An aspartate on one strand of the target, with more aspartates nearby, gave this site an acidic centre bordered by hydrophobic side chains. The target was a polymerase nucleotidyl transferase domain-containing protein from the DPANN group, possibly a single domain of it, and the binder was an antibody Fv. All structures and binding outcomes were computed rather than measured.

Target sequence: MGKKTELNRNLREFVQKVSSDIKITEMYLFGSRAWGKPRKDSDVDLLVVSSKFKKKQKLSRAPSLYLAWDLKYPVDFLCLTPEEFKEKQKIKWSLVNQIVKEGIKVV

Starting binder: VH: QVQLKQSGPGLVQPSQSLSITCTVSGFFLTENSVHWVRQSPGKGLEWLGVIDSDGTRYYNTPFTSRLSINKDNSKSQVFFKMNSLQSNDTAIYYCARPRFDGSYFTMYWGQGTLVTVSA VL: DILLTQSPVILSVSPGERVSFSCRASQSDLSFLHWYQQRTNGSPRLLIKYNSIRRSGIPSRFSGSGSGTDFTLSINSVESEDIADYYCQQGYGNHITFGAGTKLELK

Predicted structure:
């Protein structure tokens, strides 16, 4: 309980850190740290929504987030445009639908 | 549980075609990409291509003229076909799914298919 | 296309020694690189992502460094289980490239 609160606070600070360069409109924590039993070295799994991804190919979206990442957790980013986020969350069996329902909203 | 199961090993005559079926379980091909990678003694790991969740394909440049990746979403199968095999195409061929669509470095791997092209 | 040049082709070291693997990228604007281990008869295993971020579960004796075009994987005290081939990897756009690999063997 306290570990999730501390992580959520740290993630909000990360969003503020990158806000001028990467306009993050939605962020969710998902995976074992949201709905499972994480290990000490488990990744922090983050869904990140930004309009800045519209002009980027999928493999080119995450690098600037990794450059800015200064938390001591290993991290993985799922990067979507607002349009992709809207469309994918409507798909009943999708990972994005599960993240919105069962994940932890940071932003 | 995510699994990728590949059709068995093959012996291929020079200039013939290779076909491998990757049957997946624990996920939907409509939401996940599947990549193909091979490992050979001379060249190590080589990325061959991907079929994305929406069916879009990207092939590594040297293979564009002879590689075809297709899928059947309802049967949970991905089909890898490569034409005009030569002896230097002898390798272990893998299908793999990234942890998230759009990722490429954390993969769930198939068991590999040894393909030998006779001399 | 991206070219990744790994050197040396073979590293022969004694147990407990420090070893370094080199990877040079043909393009400096792709400042991110990933490292894989592949043991005999094993599937490729991610060790390091984005230059220096260790994957969950990877021993701390592995580390990565570098930027621009020059990247290094290090093992600070080689163990017998580290006998494997090591590959660097980059993605750009919708394409992925591996280096040709460096073989680690013990004397």

Numbering is sequential along each chain. H: and L: mark the binder's heavy and light chains, and unprefixed residues belong to the target. Each variant was compared with the parent, the best design up to that point.

The first variant combined H:F28L, H:F100E, L:Y50D and L:S56N. Its predicted hold on the target was far looser, and no reliable pose emerged. In the parent, H:F100 of CDR-H3 lay against F30, D76, F77 and L78, while L:Y50 of CDR-L2 covered P63 and Y66. Replacing both rings with carboxylates probably sacrificed packing and brought negative charge near D76.

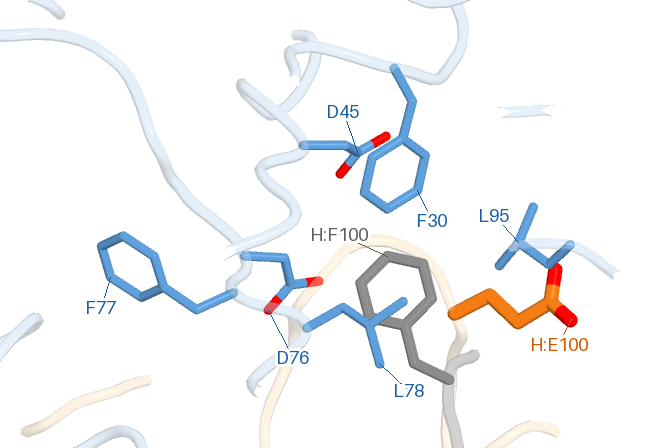
H:F100E laid onto the parent's pose near F30, D76, F77 and L78, with the old side chain gray, the new one orange and target residues blue. Each close-up shows one of several predicted models, with close polar atoms joined by dashes; some don't hold up in repeat predictions, and the text doesn't count them.

Next, H:F100M, H:D101I, H:F105L and L:G93L were examined. Predicted binding was greatly diminished, with the complex too uncertain to interpret. Isoleucine could not keep the salt bridge from H:D101 to K58, and methionine exchanged a rigid ring for a flexible chain. Either might have mattered, although the other two positions, which had only grazed the target, could not be excluded.

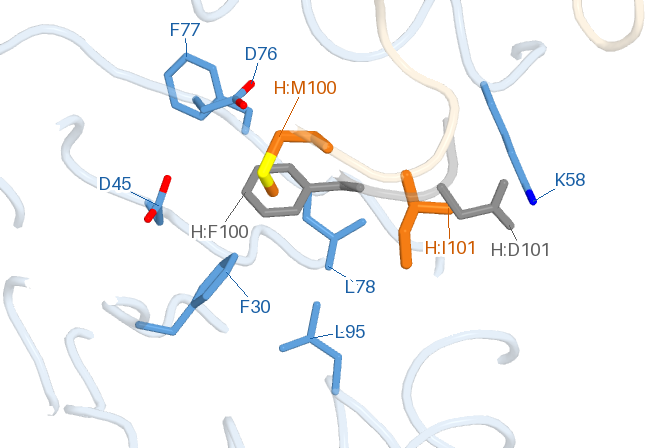
H:F100M and H:D101I with F30, K58, D76 and L78.

Modelling suggested that H:G102D, H:Y104L, L:S56D and L:G93R together loosened binding severely. No dependable pose was found. H:Y104 of CDR-H3 had rested on L59, and L:S56 of CDR-L2 had hydrogen-bonded to R39 and the D41 backbone. An aspartate there might be repelled by D41, while replacing glycines could strain the loops.

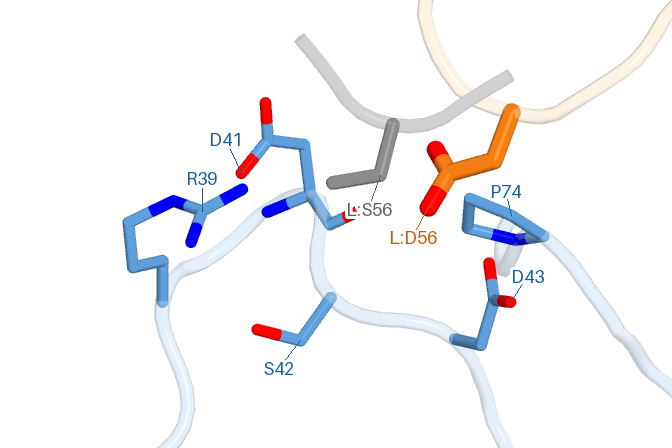
L:S56D with R39, D41 and D43.

The binder with H:E31T, H:S53R, H:Y104R and L:Y50D was a much weaker predicted hit, without a trustworthy placement. Charged groups replaced the tyrosines that had covered L59, P63 and Y66. The arginine at H:53 in CDR-H2 would also lie near K58, where like charges might repel.

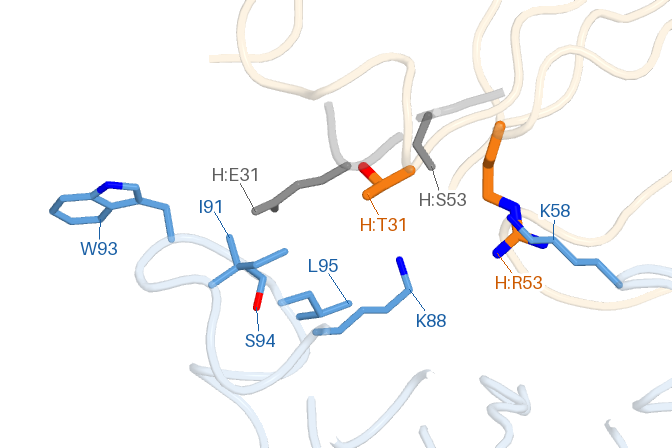
H:E31T and H:S53R laid onto the parent's pose near K58, K88, I91 and S94.

For H:R99W with L:N94K, the prediction was far poorer binding, and the pose was unresolved. H:R99 of CDR-H3 had formed salt bridges with D43, D45 and D76, among which a bulky tryptophan might fit badly. The lysine also replaced a CDR-L3 asparagine that had hydrogen-bonded to Q57.

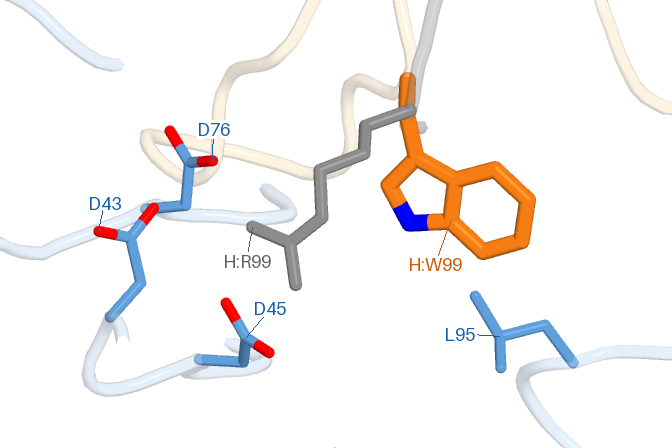
H:R99W laid onto the parent's pose near D43, D45 and D76.

After L:F32I, L:S56N and L:G91M, computed binding was worse than the parent's. L:I32 in CDR-L1 still touched P63 and L67, and L:M91 added packing on L59. However, L:N56 merely rested against D41 without the serine's hydrogen bonds, and the L:G57 backbone also lost its bond to D41. These polar losses apparently outweighed the added packing.

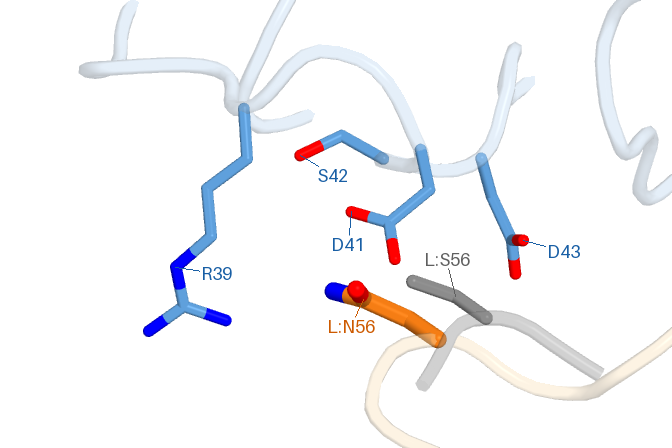
L:S56N with R39 and D41.

With H:E31D, H:S103Q, L:F32V and L:N94Y, the modelled hold became tighter. In CDR-H1, where glutamate had only brushed the target, the shorter H:D31 packed on S94 and L95 and hydrogen-bonded to the L95 backbone. H:Q103 reached Y66, D76 and the F77 backbone with hydrogen bonds, whereas serine had made no lasting contact. L:Y94 traded a hydrogen bond for packing on Q57 and L59, and L:V32 kept L67 but released P63.

Elsewhere, H:S53 bonded to K88 and H:D54 paired with K58. Better-matched side-chain lengths plausibly helped, though no change could be credited alone. All four were carried into the new parent.

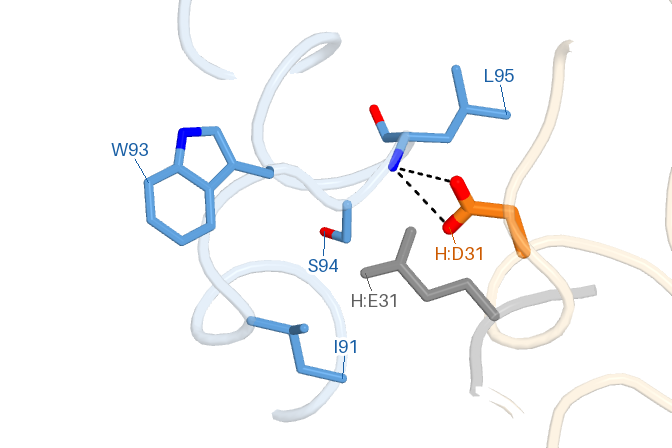
H:E31D with I91, S94 and L95.

H:S53N, H:D101E and L:Y50K were then tested together. Predicted binding fell sharply, leaving no credible pose. The heavy-chain changes were chemically mild, although they altered the partners of K88 and K58. Substituting a charged, flexible lysine for the ring on P63 and Y66 seemed the likelier cause.

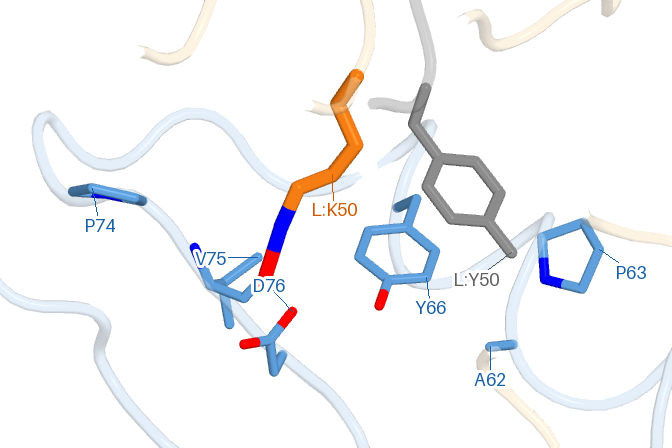
L:Y50K with P63, Y66 and D76.

The models indicated that H:R99K, H:F100K, H:F105I and L:R54F greatly loosened binding, and they settled on no convincing arrangement. Lysine preserved the charge at H:99. At H:100, however, it brought charge to a position that packed on F30, L78 and L95, a cost that the neighbouring aspartates may not have repaid.

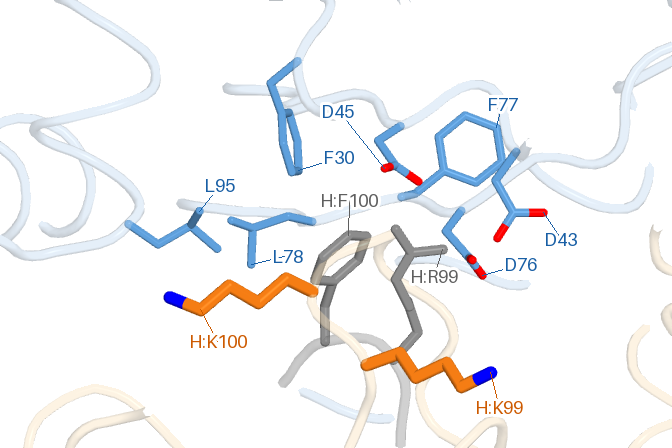
H:F100K and H:R99K laid onto the parent's pose near F30, D45, D76 and L78.

The binder carrying H:F28L and H:F100L was a stronger predicted hit. H:L28 in CDR-H1 grazed W93, as phenylalanine had. H:L100 retained F30 and D76 but gave up D45, L78 and L95. The links from H:D52 to K58 and H:S53 to K88 also disappeared, as did the packing of H:D31 on L95. Leucine kept both positions hydrophobic, but the contacts did not explain the gain. Both changes entered the parent.

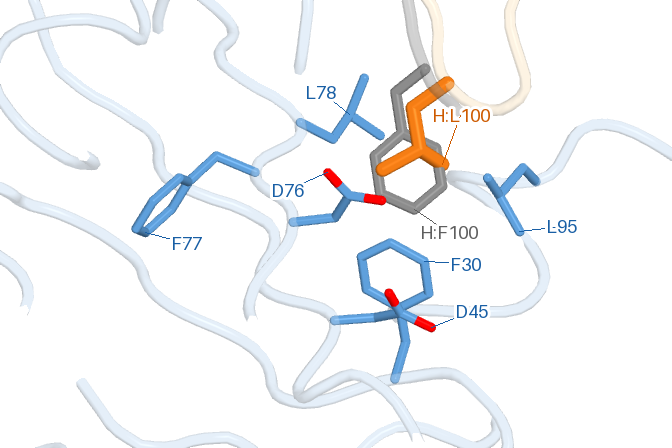
H:F100L with F30, D76 and L78.

For L:Y50Q with L:G93K, the computed result was poorer binding. Glutamine stayed on Y66 but lost P63, and L:K93 in CDR-L3 only skimmed Q57 and S60. The salt bridge from H:D52 to K58 returned, but evidently did not compensate. A narrow polar side chain probably covered this helix less well than tyrosine.

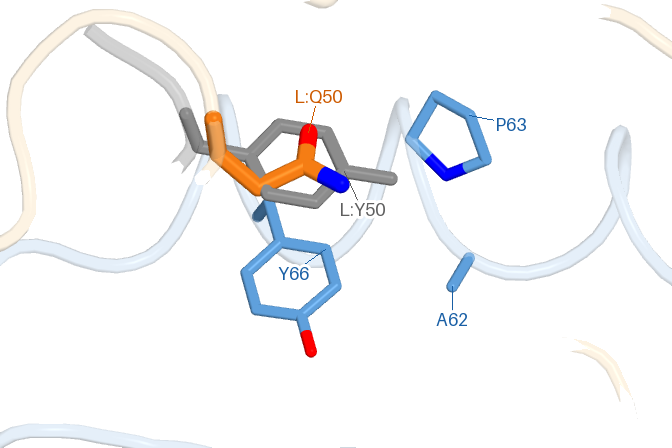
L:Y50Q with P63 and Y66.

Following H:L28N, H:D101E, L:Y50W and L:S56P, predicted binding was far worse than the parent's. Yet L:W50 covered A62 as well as P63 and Y66, H:E101 kept the bridge to K58, and H:D52 regained its own. Against this, H:N28 left W93, and proline, which cannot donate a hydrogen bond, lost the one to the D41 backbone. These losses did not readily account for so large a decline.

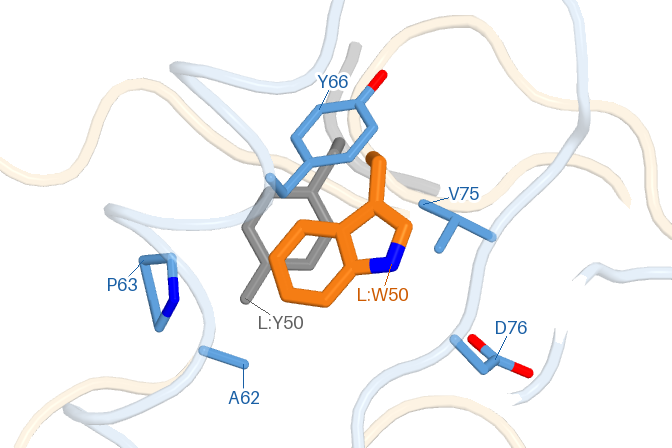
L:Y50W with A62, P63 and Y66.

H:D101E, L:S52R and L:I53F gave a tighter predicted hold. The longer H:E101 packed on K58 and formed salt bridges with both K58 and K88. In CDR-L2, L:R52 hydrogen-bonded to the backbones of Y66 and W69, where serine had made no stable contact. L:F53 spread over Y66, W69 and P74, whereas isoleucine had packed only on P74.

Greater reach seemed to suit all three positions, and the changes were carried forward. H:D101E had also appeared in two much poorer variants, which showed how hard it is to judge one change within a group.

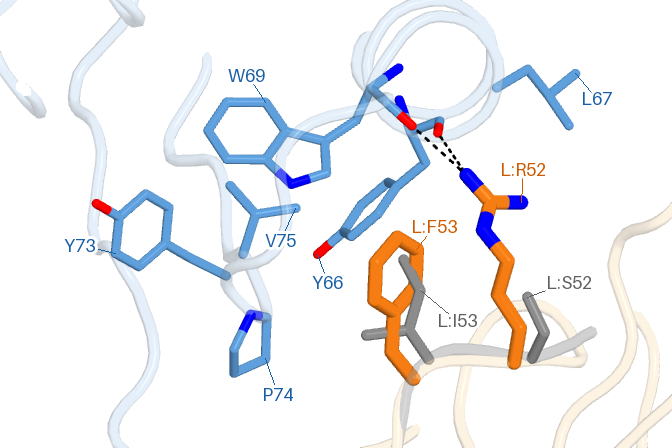
L:I53F and L:S52R with Y66, W69 and P74.

When L:Y50M and L:G93L were examined, modelled binding was diminished. Methionine, like glutamine before it, kept Y66 but lost P63, suggesting that hydrophobicity alone could not replace the tyrosine. L:L93 made no persistent contact. H:D31 also lost its bond to the L95 backbone, and L:S56 its packing on D41.

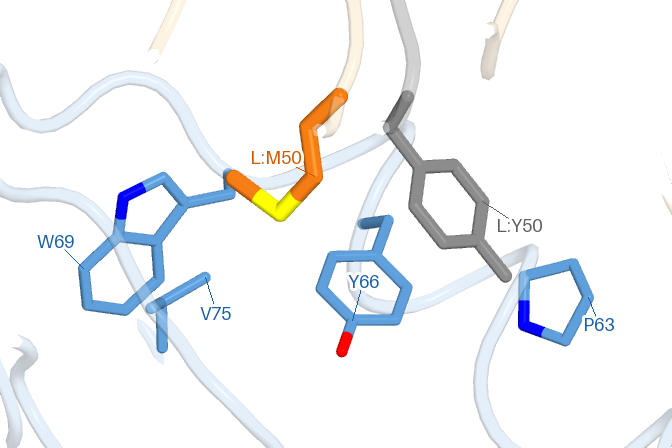
L:Y50M with P63 and Y66.

The modelled complex suggested that H:R99G with L:K49S left binding about the same. This was despite the loss of salt bridges from H:R99 to D45 and D76, and from the framework residue L:K49 to D43 and D76. Bonds to the V75 backbone and D41 vanished too. Meanwhile, H:L100 gained F77 and L78, and H:D31 packed on L95 again. That packing may have offset the losses, or the bridges may have contributed little once the cost of shedding water was paid. The parent was retained.

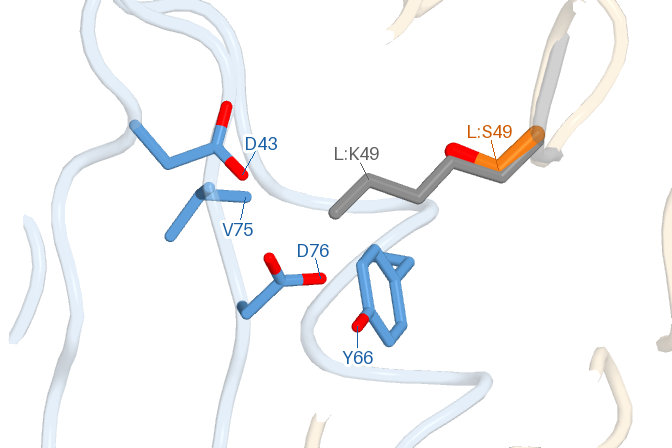
L:K49S with D43, V75 and D76.

The best design therefore carried H:F28L, H:E31D, H:F100L, H:D101E, H:S103Q, L:F32V, L:S52R, L:I53F and L:N94Y. Its interface was modelled with confidence, and its predicted binding was far better than that of the starting binder.

Final binder: VH: QVQLKQSGPGLVQPSQSLSITCTVSGFLLTDNSVHWVRQSPGKGLEWLGVIDSDGTRYYNTPFTSRLSINKDNSKSQVFFKMNSLQSNDTAIYYCARPRLEGQYFTMYWGQGTLVTVSA VL: DILLTQSPVILSVSPGERVSFSCRASQSDLSVLHWYQQRTNGSPRLLIKYNRFRRSGIPSRFSGSGSGTDFTLSINSVESEDIADYYCQQGYGYHITFGAGTKLELK

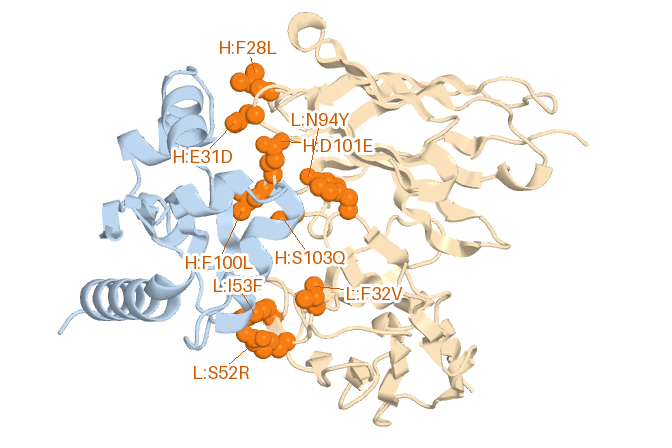
The final complex, with the target pale blue, the binder pale orange and side chains that differ from the start as orange spheres.

The predictions favored aromatic cover for the target's helices and the adjoining loop: L:Y50 on P63 and Y66, L:F53 on Y66, W69 and P74, and H:Y104 and L:Y94 on L59. They also favored leucine at H:100 against F30, and acidic groups at H:54 and H:101 facing K58, with glutamate reaching K88 as well. Hydrogen bonds came from H:D31 to the L95 backbone, H:Q103 to D76, L:R52 to the Y66 and W69 backbones, and L:S56 to D41. H:R99 and L:K49 complemented the acidic centre, but could be replaced together by small residues at little predicted cost.

The models argued against charge at H:100, tryptophan at H:99, larger residues at L:G93, and replacing L:Y50, L:S56 or H:Y104. Because every variant combined several changes, these preferences remained inferences from groups of changes.